The surface that the nanobody covered on bacterial cysteine dioxygenase consisted mostly of loops: a stretch of mixed aromatic and charged residues following a short helix, a neighboring arginine, and a segment near the C-terminus. Every structure and binding effect described here was computed, and none was measured.

Target sequence: MTRYVEMPSFVSALEEMAAHGVDRAGVQSYLEQTLIAPASLDPYVWYRSDRYTRNGIHKSEAFEILVLCWRPGHKAPIHGHEGELCWARVERGRLRFVDYRLVSEQPLVLEPSGPPVDGAVGHVDGPADLHSVENCEQFGESAVTLHVYSRPYPECDIYDLERGERRRVRMTYDTVAEKLES

Starting nanobody: QVQLVESGGGLVQAGGSLRLSCAASGRIEDPFVMGWFRQAPGKEREIVGAIRAKTTMKYYADSVRGRVTISRDYAQNTVYLQMNSLKPEDTAVYYCAAPDRVYSGDIDVAEDYDYWGQGTQVTVSS

Predicted structure:
């Protein structure tokens, strides 16, 4: 079943996998079999009132690893991943994941490519492309996700269906470990 | 009992720098967060940044990101806020704050912090 690991051990395991080339199935399996031990996760858990937080854990050529923290009502809009793989594992609480496909750019049309999936602790979403993620108000509790991206990317597109707009945004951290400050 | 004392404020020209200090005393063993807030005239207190013990994870508000650095000296139980490229809009009273031992609040919500200093004035002239 699920095994608890310390954050440093988690990072080392992923980097060891990357040393022999990124194995999608191996990363997926590892994420499905583990969780971060609560005491090892707590130092990276930060909330803000107006939106989810992005907390930078580790960055290398092979992987970028973040912890995201969500109060009820916080939502990541529809966004892409620049052709990189993105996994999200629910560490605490529950989140709603919706996958999309781009149907037309002008006019901008995106459609859900399947039903919403509500993932509780241990759920692994990904590898994702266009999706939205929400801690729905009715879930009633804060949530924490661990994110693994293949190769860091500094920018991504976000999609606003109400305004029919695609916008390019720079990815930033709300908190960052001292080693990652630059 | 916890006491927080800010220092290092003053008058500085736009584009200049200041380093603020927050000395903590009393029964602060290992606070989850040490935060810096500011309050401009007629405005509410707003978060500037925060630092978490052990992991040295640091939070910076969007309005100051790239211009400020928070650091901590555990031996002296002091947190610093280095502010660079100062703008007139940075003029405010700056406060340091800490929550009680058990912290589950929001970084940016002043009401979630339990201990506060008296503040130090920073004035940035053009």
């Amino acid at each position: 079943m699920t095994r608890y690991v310390e954050m440093p051990s988690f990072v080392s395991a992923l980097e060891e996998m990357a040393a022999h080339g990124v194995d999608r199935a191996g990363v997926q399996s590892y994420l499905e079999q583990t969780l971060i031990a609560p005491a090892s996760l707590d130092p990276y858990v930060w909330y803000r009132s107006d939106r989810y937080t992005r907390n930078g854990i580790h960055k290398s050529e092979a992987f970028e690893i973040l912890v995201l923290c969500w109060r009820p009502g916080h939502k990541a809009p529809i966004h892409g991943h620049e052709g990189e793989l993105c996994w999200a594992r629910v560490e605490r609480g529950r989140l709603r994941f919706v996958d999309y496909r781009l149907v037309s750019e002008q006019p901008l049309v995106l459609e859900p490519s399947g039903p919403p999936v509500d993932g509780a602790v241990g759920h692994v979403d990904g590898p994702a492309d266009l999706h939205s993620v929400e801690n729905c108000e009715q879930f009633g509790e804060s949530a924490v996700t661990l994110h693994v991206y293949s190769r860091p990317y500094p920018e991504c597109d976000i999609y606003d269906l109400e305004r029919g707009e695609r916008r390019r945004v720079r990815m930033t951290y709300d908190t960052v470990a001292e080693k990652l400050e630059s | 009992q916890v006491q927080l004392v800010e220092s290092g404020g003053g008058l500085v020209q736009a584009g200049g720098s200041l380093r603020l200090s927050c000395a903590a005393s009393g029964r602060i063993e290992d606070p989850f967060v040490m935060g810096w807030f500011r309050q401009a005239p007629g405005k509410e207190r707003e978060i500037v940044g925060a630092i978490r013990a052990k992991t040295t994870m640091k939070y910076y508000a969007d309005s100051v990101r790239g211009r400020v650095t928070i650091s901590r000296d555990y031996a002296q139980n002091t947190v610093y806020l280095q502010m660079n490229s100062l703008k007139p809009e940075d003029t405010a009273v700056y406060y340091c704050a800490a929550p009680d031992r058990v912290y589950s609040g929001d970084i940016d919500v002043a009401e979630d912090y339990d201990y506060w200093g008296q503040g130090t004035q920073v004035t940035v002239s053009s």

Numbering runs sequentially along each chain, without an antibody scheme. At the start, the binder's CDR2 lay against target residues Asp42 to Trp46 and Asp174 to Glu181, while CDR3 followed Trp46 to Ser49 and reached Arg71. Each step mutated the reference, the best design up to that point, and was compared with it.

The first step, Met57Glu/Asp108Phe, was strongly disfavored by the calculation, and no reliable pose emerged. In CDR2, Met57 had nestled among the target's Tyr44, Trp46, Val176 and Ala177, a largely nonpolar site probably ill suited to a carboxylate. In CDR3, Asp108 had made hydrogen bonds to target Ser49 that phenylalanine's ring could not replace.

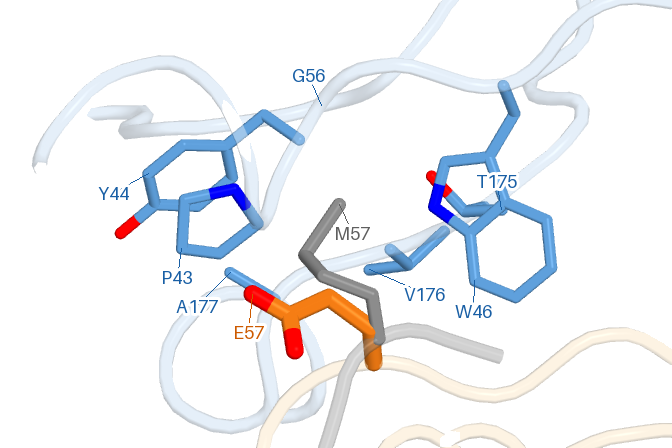
Met57Glu near target Tyr44, Trp46 and Val176, with the old side chain in gray, the new one in orange and the target in blue. Throughout, dashed lines are the polar contacts of just the one model drawn; a bond that most other predictions lack is treated as absent in the text.

Thr55Tyr/Met57Val/Tyr59Lys, all in CDR2, was predicted to be very harmful and also left the placement uncertain. Thr55 had rested on target Pro43 and Tyr44, while Tyr59 had lain against Asp174 and Thr175 and hydrogen-bonded to Arg48. Valine may have lacked methionine's reach, and lysine would have brought positive charge toward that arginine.

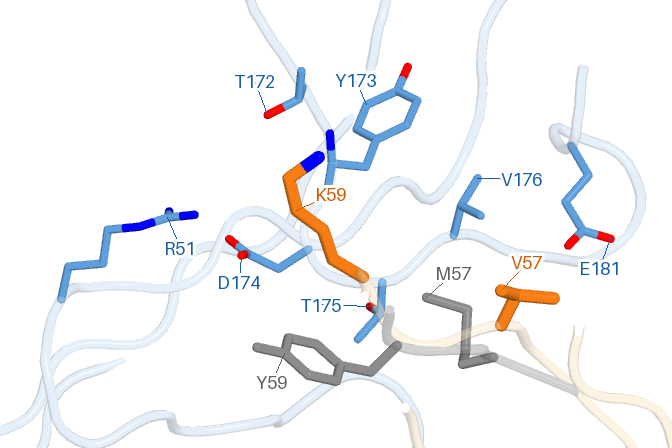
Met57Val and Tyr59Lys laid onto the reference pose, near target Asp174, Thr175 and Val176.

With Arg52Leu/Asp108Tyr, the nanobody was much less likely to bind, by the model, and had no dependable pose. Arg52 of CDR2 had donated hydrogen bonds to the target backbone at Asp42, Pro43 and Val45 while packing against Pro43 and Trp46. Leucine offered no side-chain donors, and a bulky ring again displaced the aspartate beside target Ser49.

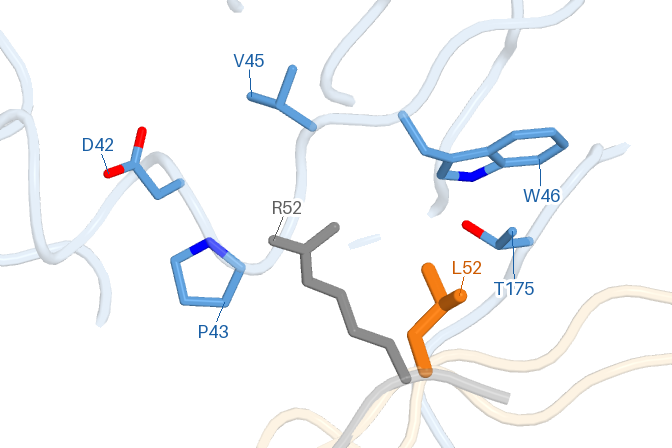
Arg52Leu beside target Asp42, Pro43, Val45 and Trp46.

The predicted effect of Arg52Tyr/Asp106Glu was negative. Tyrosine preserved the packing on target Pro43 and Trp46 but lost the hydrogen bonds to the backbone. In CDR3, Glu106 kept aspartate's salt bridge to target Arg71 and added contact with Tyr47, although binder Ile107 stopped packing on that ring. The missing hydrogen bonds seemed the likelier cost.

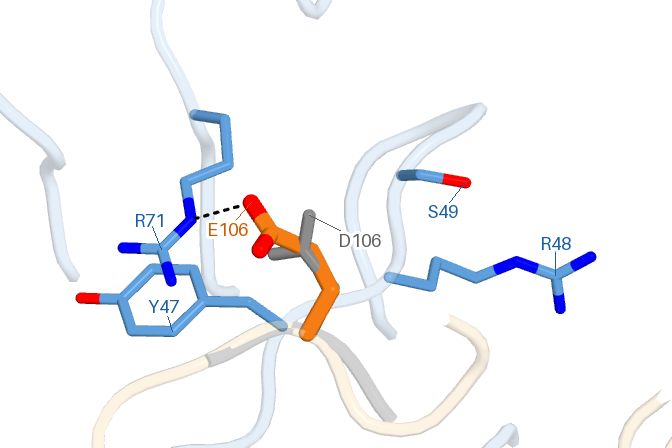
Asp106Glu among target Tyr47, Arg48, Ser49 and Arg71.

Lys54Glu/Ser104Asp was favored by the calculation and became the reference. Glu54 in CDR2 leaned on target Pro43, where lysine had made no lasting contact, and Asp104 in CDR3 retained serine's backbone hydrogen bond to target Arg71. Added negative charge may have suited that arginine, but the contacts did not clearly explain the gain. Indeed, binder Val33, Tyr60 and Gly105 lost their links to target Trp46, Glu181 and Arg71, respectively.

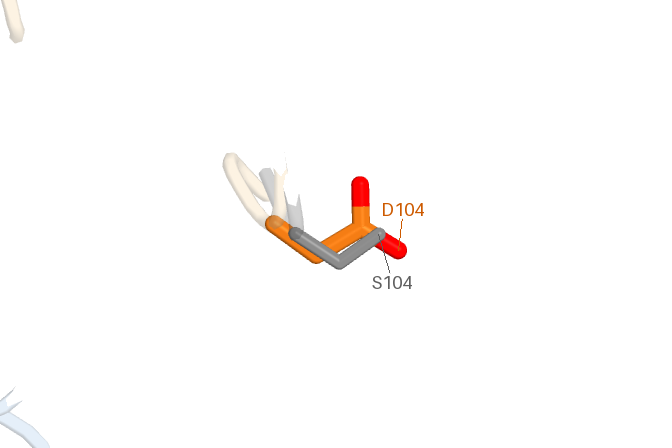
Ser104Asp, with no target residue near enough to be drawn.

Ala50Phe/Asp106Thr was predicted to bind much more weakly. Phe50 in CDR2 touched target Trp46, as alanine had, but binder Arg52 no longer did, suggesting crowding. Thr106 exchanged the salt bridge to target Arg71 for a hydrogen bond from a neutral side chain, and binder Tyr59 slipped off target Asp174.

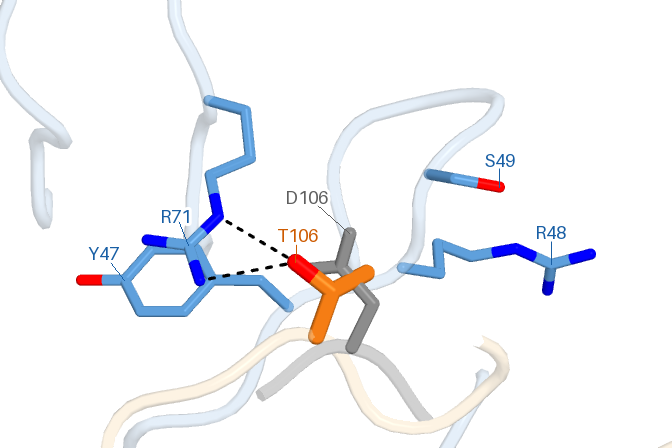
Asp106Thr beside target Arg48, Ser49 and Arg71.

Thr56Gly/Lys58Thr/Gly105Ile was predicted to be helpful and was carried forward. Before and after, these positions only grazed the target, 56 near Glu178, 58 near Asp174 to Val176, and 105 near Tyr47 and Arg71. The benefit may have come indirectly, through loop shape. Binder Tyr103 settled against target Asp42, and Asp104 traded its backbone hydrogen bond to target Arg71 for a salt bridge, although Arg52 lost its bond to Asp42.

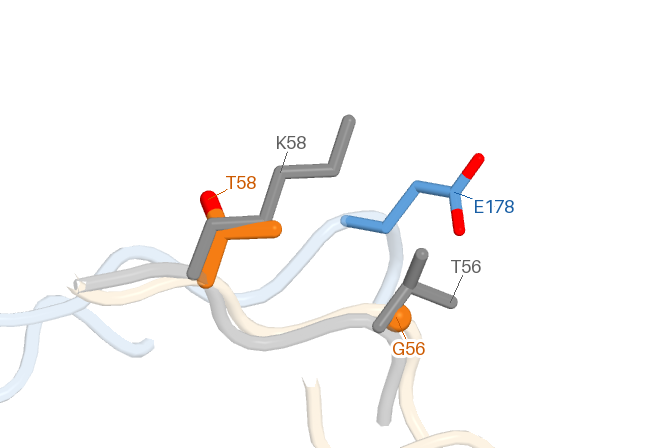
Lys58Thr and Thr56Gly, shown with target Glu178.

The calculation heavily disfavored Asp106Trp/Ile107Phe in CDR3. Tryptophan lay against target Ser49 and Arg71 but gave up the salt bridge and the packing on Arg48. Phe107 kept both the contact with target Trp46 and the main-chain hydrogen bond to Tyr47, while binder Tyr59 lost target Thr175. Extra aromatic surface apparently could not make up for the lost charge pair.

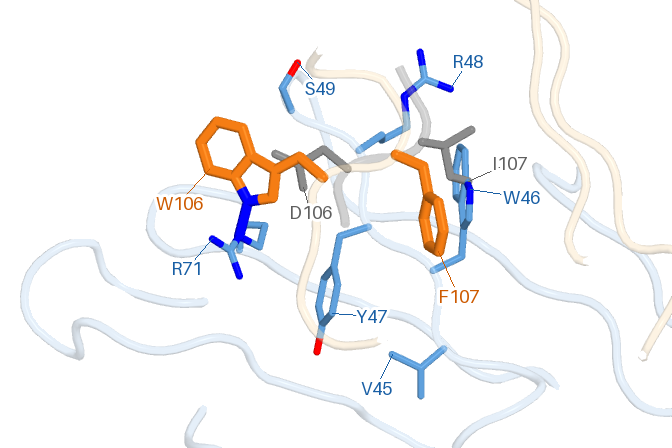
Asp106Trp and Ile107Phe along target Trp46 to Ser49 and Arg71.

Asp104Tyr/Ile105Gln made binding less likely, by the model. Tyr104 held target Arg71 through a backbone hydrogen bond in place of the salt bridge. Gln105, like isoleucine, merely brushed target Tyr47 and Arg71, so the loss of charge at binder position 104 was the more plausible cause.

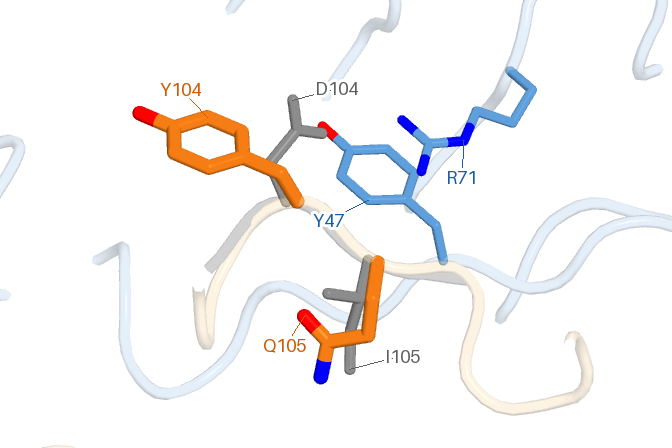
Asp104Tyr and Ile105Gln near target Tyr47 and Arg71.

For Arg52Val/Gly56Tyr/Ile107Phe, the predicted effect was strongly negative. Val52 still touched target Trp46 but lost the packing on Pro43 and the hydrogen bonds to Pro43 and Val45. Phe107 kept isoleucine's contacts, while binder Tyr59 and Asp106 let go of target Thr175 and Ser49. New packing of Tyr56 on target Glu178, and of Val33 on Trp46, evidently did not compensate.

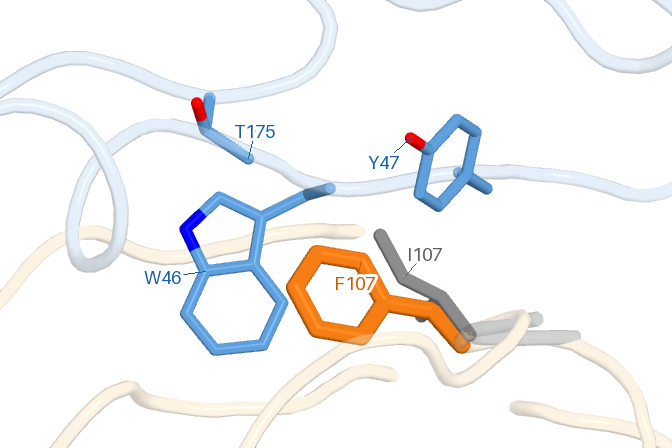
Ile107Phe near target Trp46, Tyr47 and Thr175.

Val33Thr/Ile107Val was predicted to bind more tightly and took over as the reference. Thr33 in CDR1 lightly touched target Trp46, where valine had lacked a stable contact. Val107 preserved the packing on Trp46 and the main-chain bond to Tyr47 and added packing on Arg48, perhaps because a smaller side chain let the loop sit closer. Framework Arg72 also gained a salt bridge to target Glu178, while binder Glu54 and Thr55 eased away from Pro43.

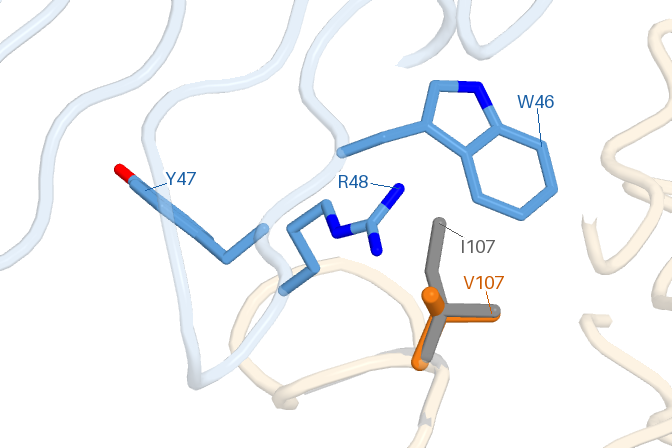
Ile107Val against target Trp46, Tyr47 and Arg48.

Tyr59Lys/Asp104Trp was sharply disfavored, and the model could not place the nanobody with confidence. Tyr59 had bridged the two target segments, packing on Trp46, Asp174 and Thr175 and hydrogen-bonding to Arg48. Lysine lacked its flat ring, and tryptophan could not replace Asp104's salt bridge to target Arg71. Either loss might have unsettled the complex.

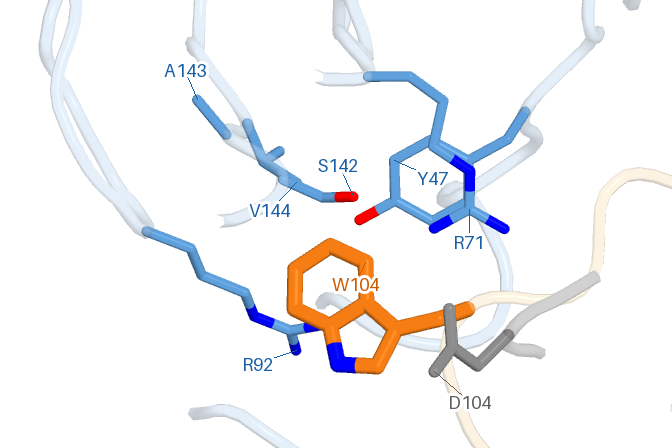
Asp104Trp laid onto the reference pose, near target Tyr47, Arg71 and Arg92.

Tyr103Asn/Asp108Thr was predicted to do considerable harm. Tyrosine had covered target Asp42 and Pro43, whereas asparagine found no consistent partner. Thr108 lost both hydrogen bonds to target Ser49 and only skimmed Arg48, and binder Val107 lost Arg48 too. Removing a negative charge near target Asp50 might have eased repulsion, but any such relief appeared to be outweighed.

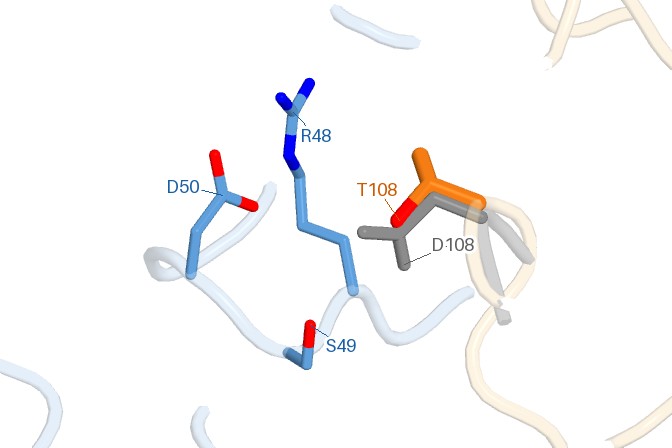
Asp108Thr beside target Arg48, Ser49 and Asp50.

By the model, Arg52Ser/Thr55Val/Val107Ile was far less likely to bind. Ser52 retained contact with target Trp46 but made none of arginine's hydrogen bonds, probably being too short. Val55 gained packing on target Pro43 and Tyr44, while Ile107 gave up Arg48. Binder Tyr59 also lost its hydrogen bond to target Arg48, and Arg72 its salt bridge to Glu178.

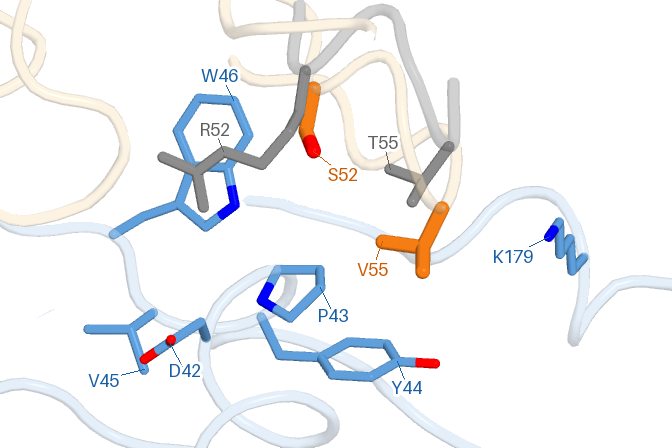
Arg52Ser and Thr55Val near target Asp42 to Trp46.

Thr33Ser/Tyr103Arg/Asp104Asn had a large negative predicted effect. Ser33 lost the light touch on target Trp46, and Arg103 left Asp42 and Pro43 without forming a steady contact of its own. Asn104, similar to aspartate in shape but uncharged, scarcely met target Arg71, again suggesting that charge mattered there. Binder Glu54 and Thr55 returned to target Pro43, but Arg72 lost its salt bridge to Glu178.

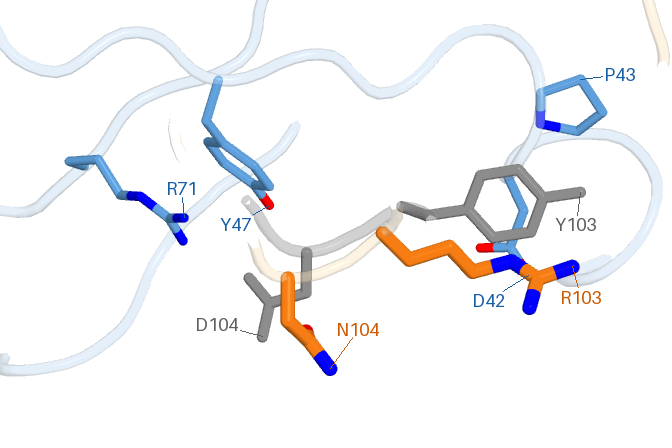
Tyr103Arg and Asp104Asn near target Asp42, Pro43, Tyr47 and Arg71.

The best design overall was the reference reached with Val33Thr/Ile107Val, which carried Val33Thr/Lys54Glu/Thr56Gly/Lys58Thr/Ser104Asp/Gly105Ile/Ile107Val in all. It was predicted to bind much more tightly than the starting nanobody, with a confidently modelled interface.

Final nanobody: QVQLVESGGGLVQAGGSLRLSCAASGRIEDPFTMGWFRQAPGKEREIVGAIRAETGMTYYADSVRGRVTISRDYAQNTVYLQMNSLKPEDTAVYYCAAPDRVYDIDVDVAEDYDYWGQGTQVTVSS

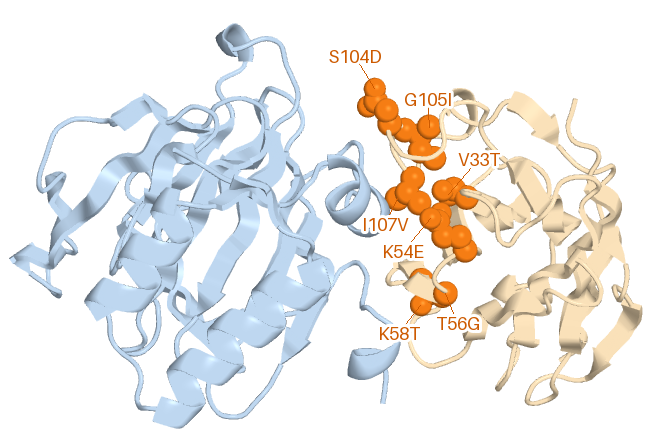
The final complex, with the target in pale blue, the binder in pale orange and the side chains that differ from the start as orange spheres.

Because mutations always came in groups, the preference at each position remained an inference. The predictions favored a binder that surrounded target Trp46 with a small residue at 50, a flexible nonpolar methionine at 57, tyrosine at 59 and a compact valine at 107. Around that center, they favored Arg52 donating hydrogen bonds to the target backbone at Pro43 and Val45, and Tyr103 covering target Asp42 and Pro43. The polar edge suited acidic binder side chains, with Asp104 and Asp106 paired with target Arg71 and Asp108 hydrogen-bonded to Ser49. Framework Arg72 added a charge pair with target Glu178.

The calculation disfavored every variant that replaced Arg52, Met57, Tyr59, Tyr103 or any of those three aspartates, as well as those with phenylalanine at 50 or 107. Its preferred route was to preserve these contacts, avoid added bulk beside target Trp46, and adjust the lightly engaged positions around them.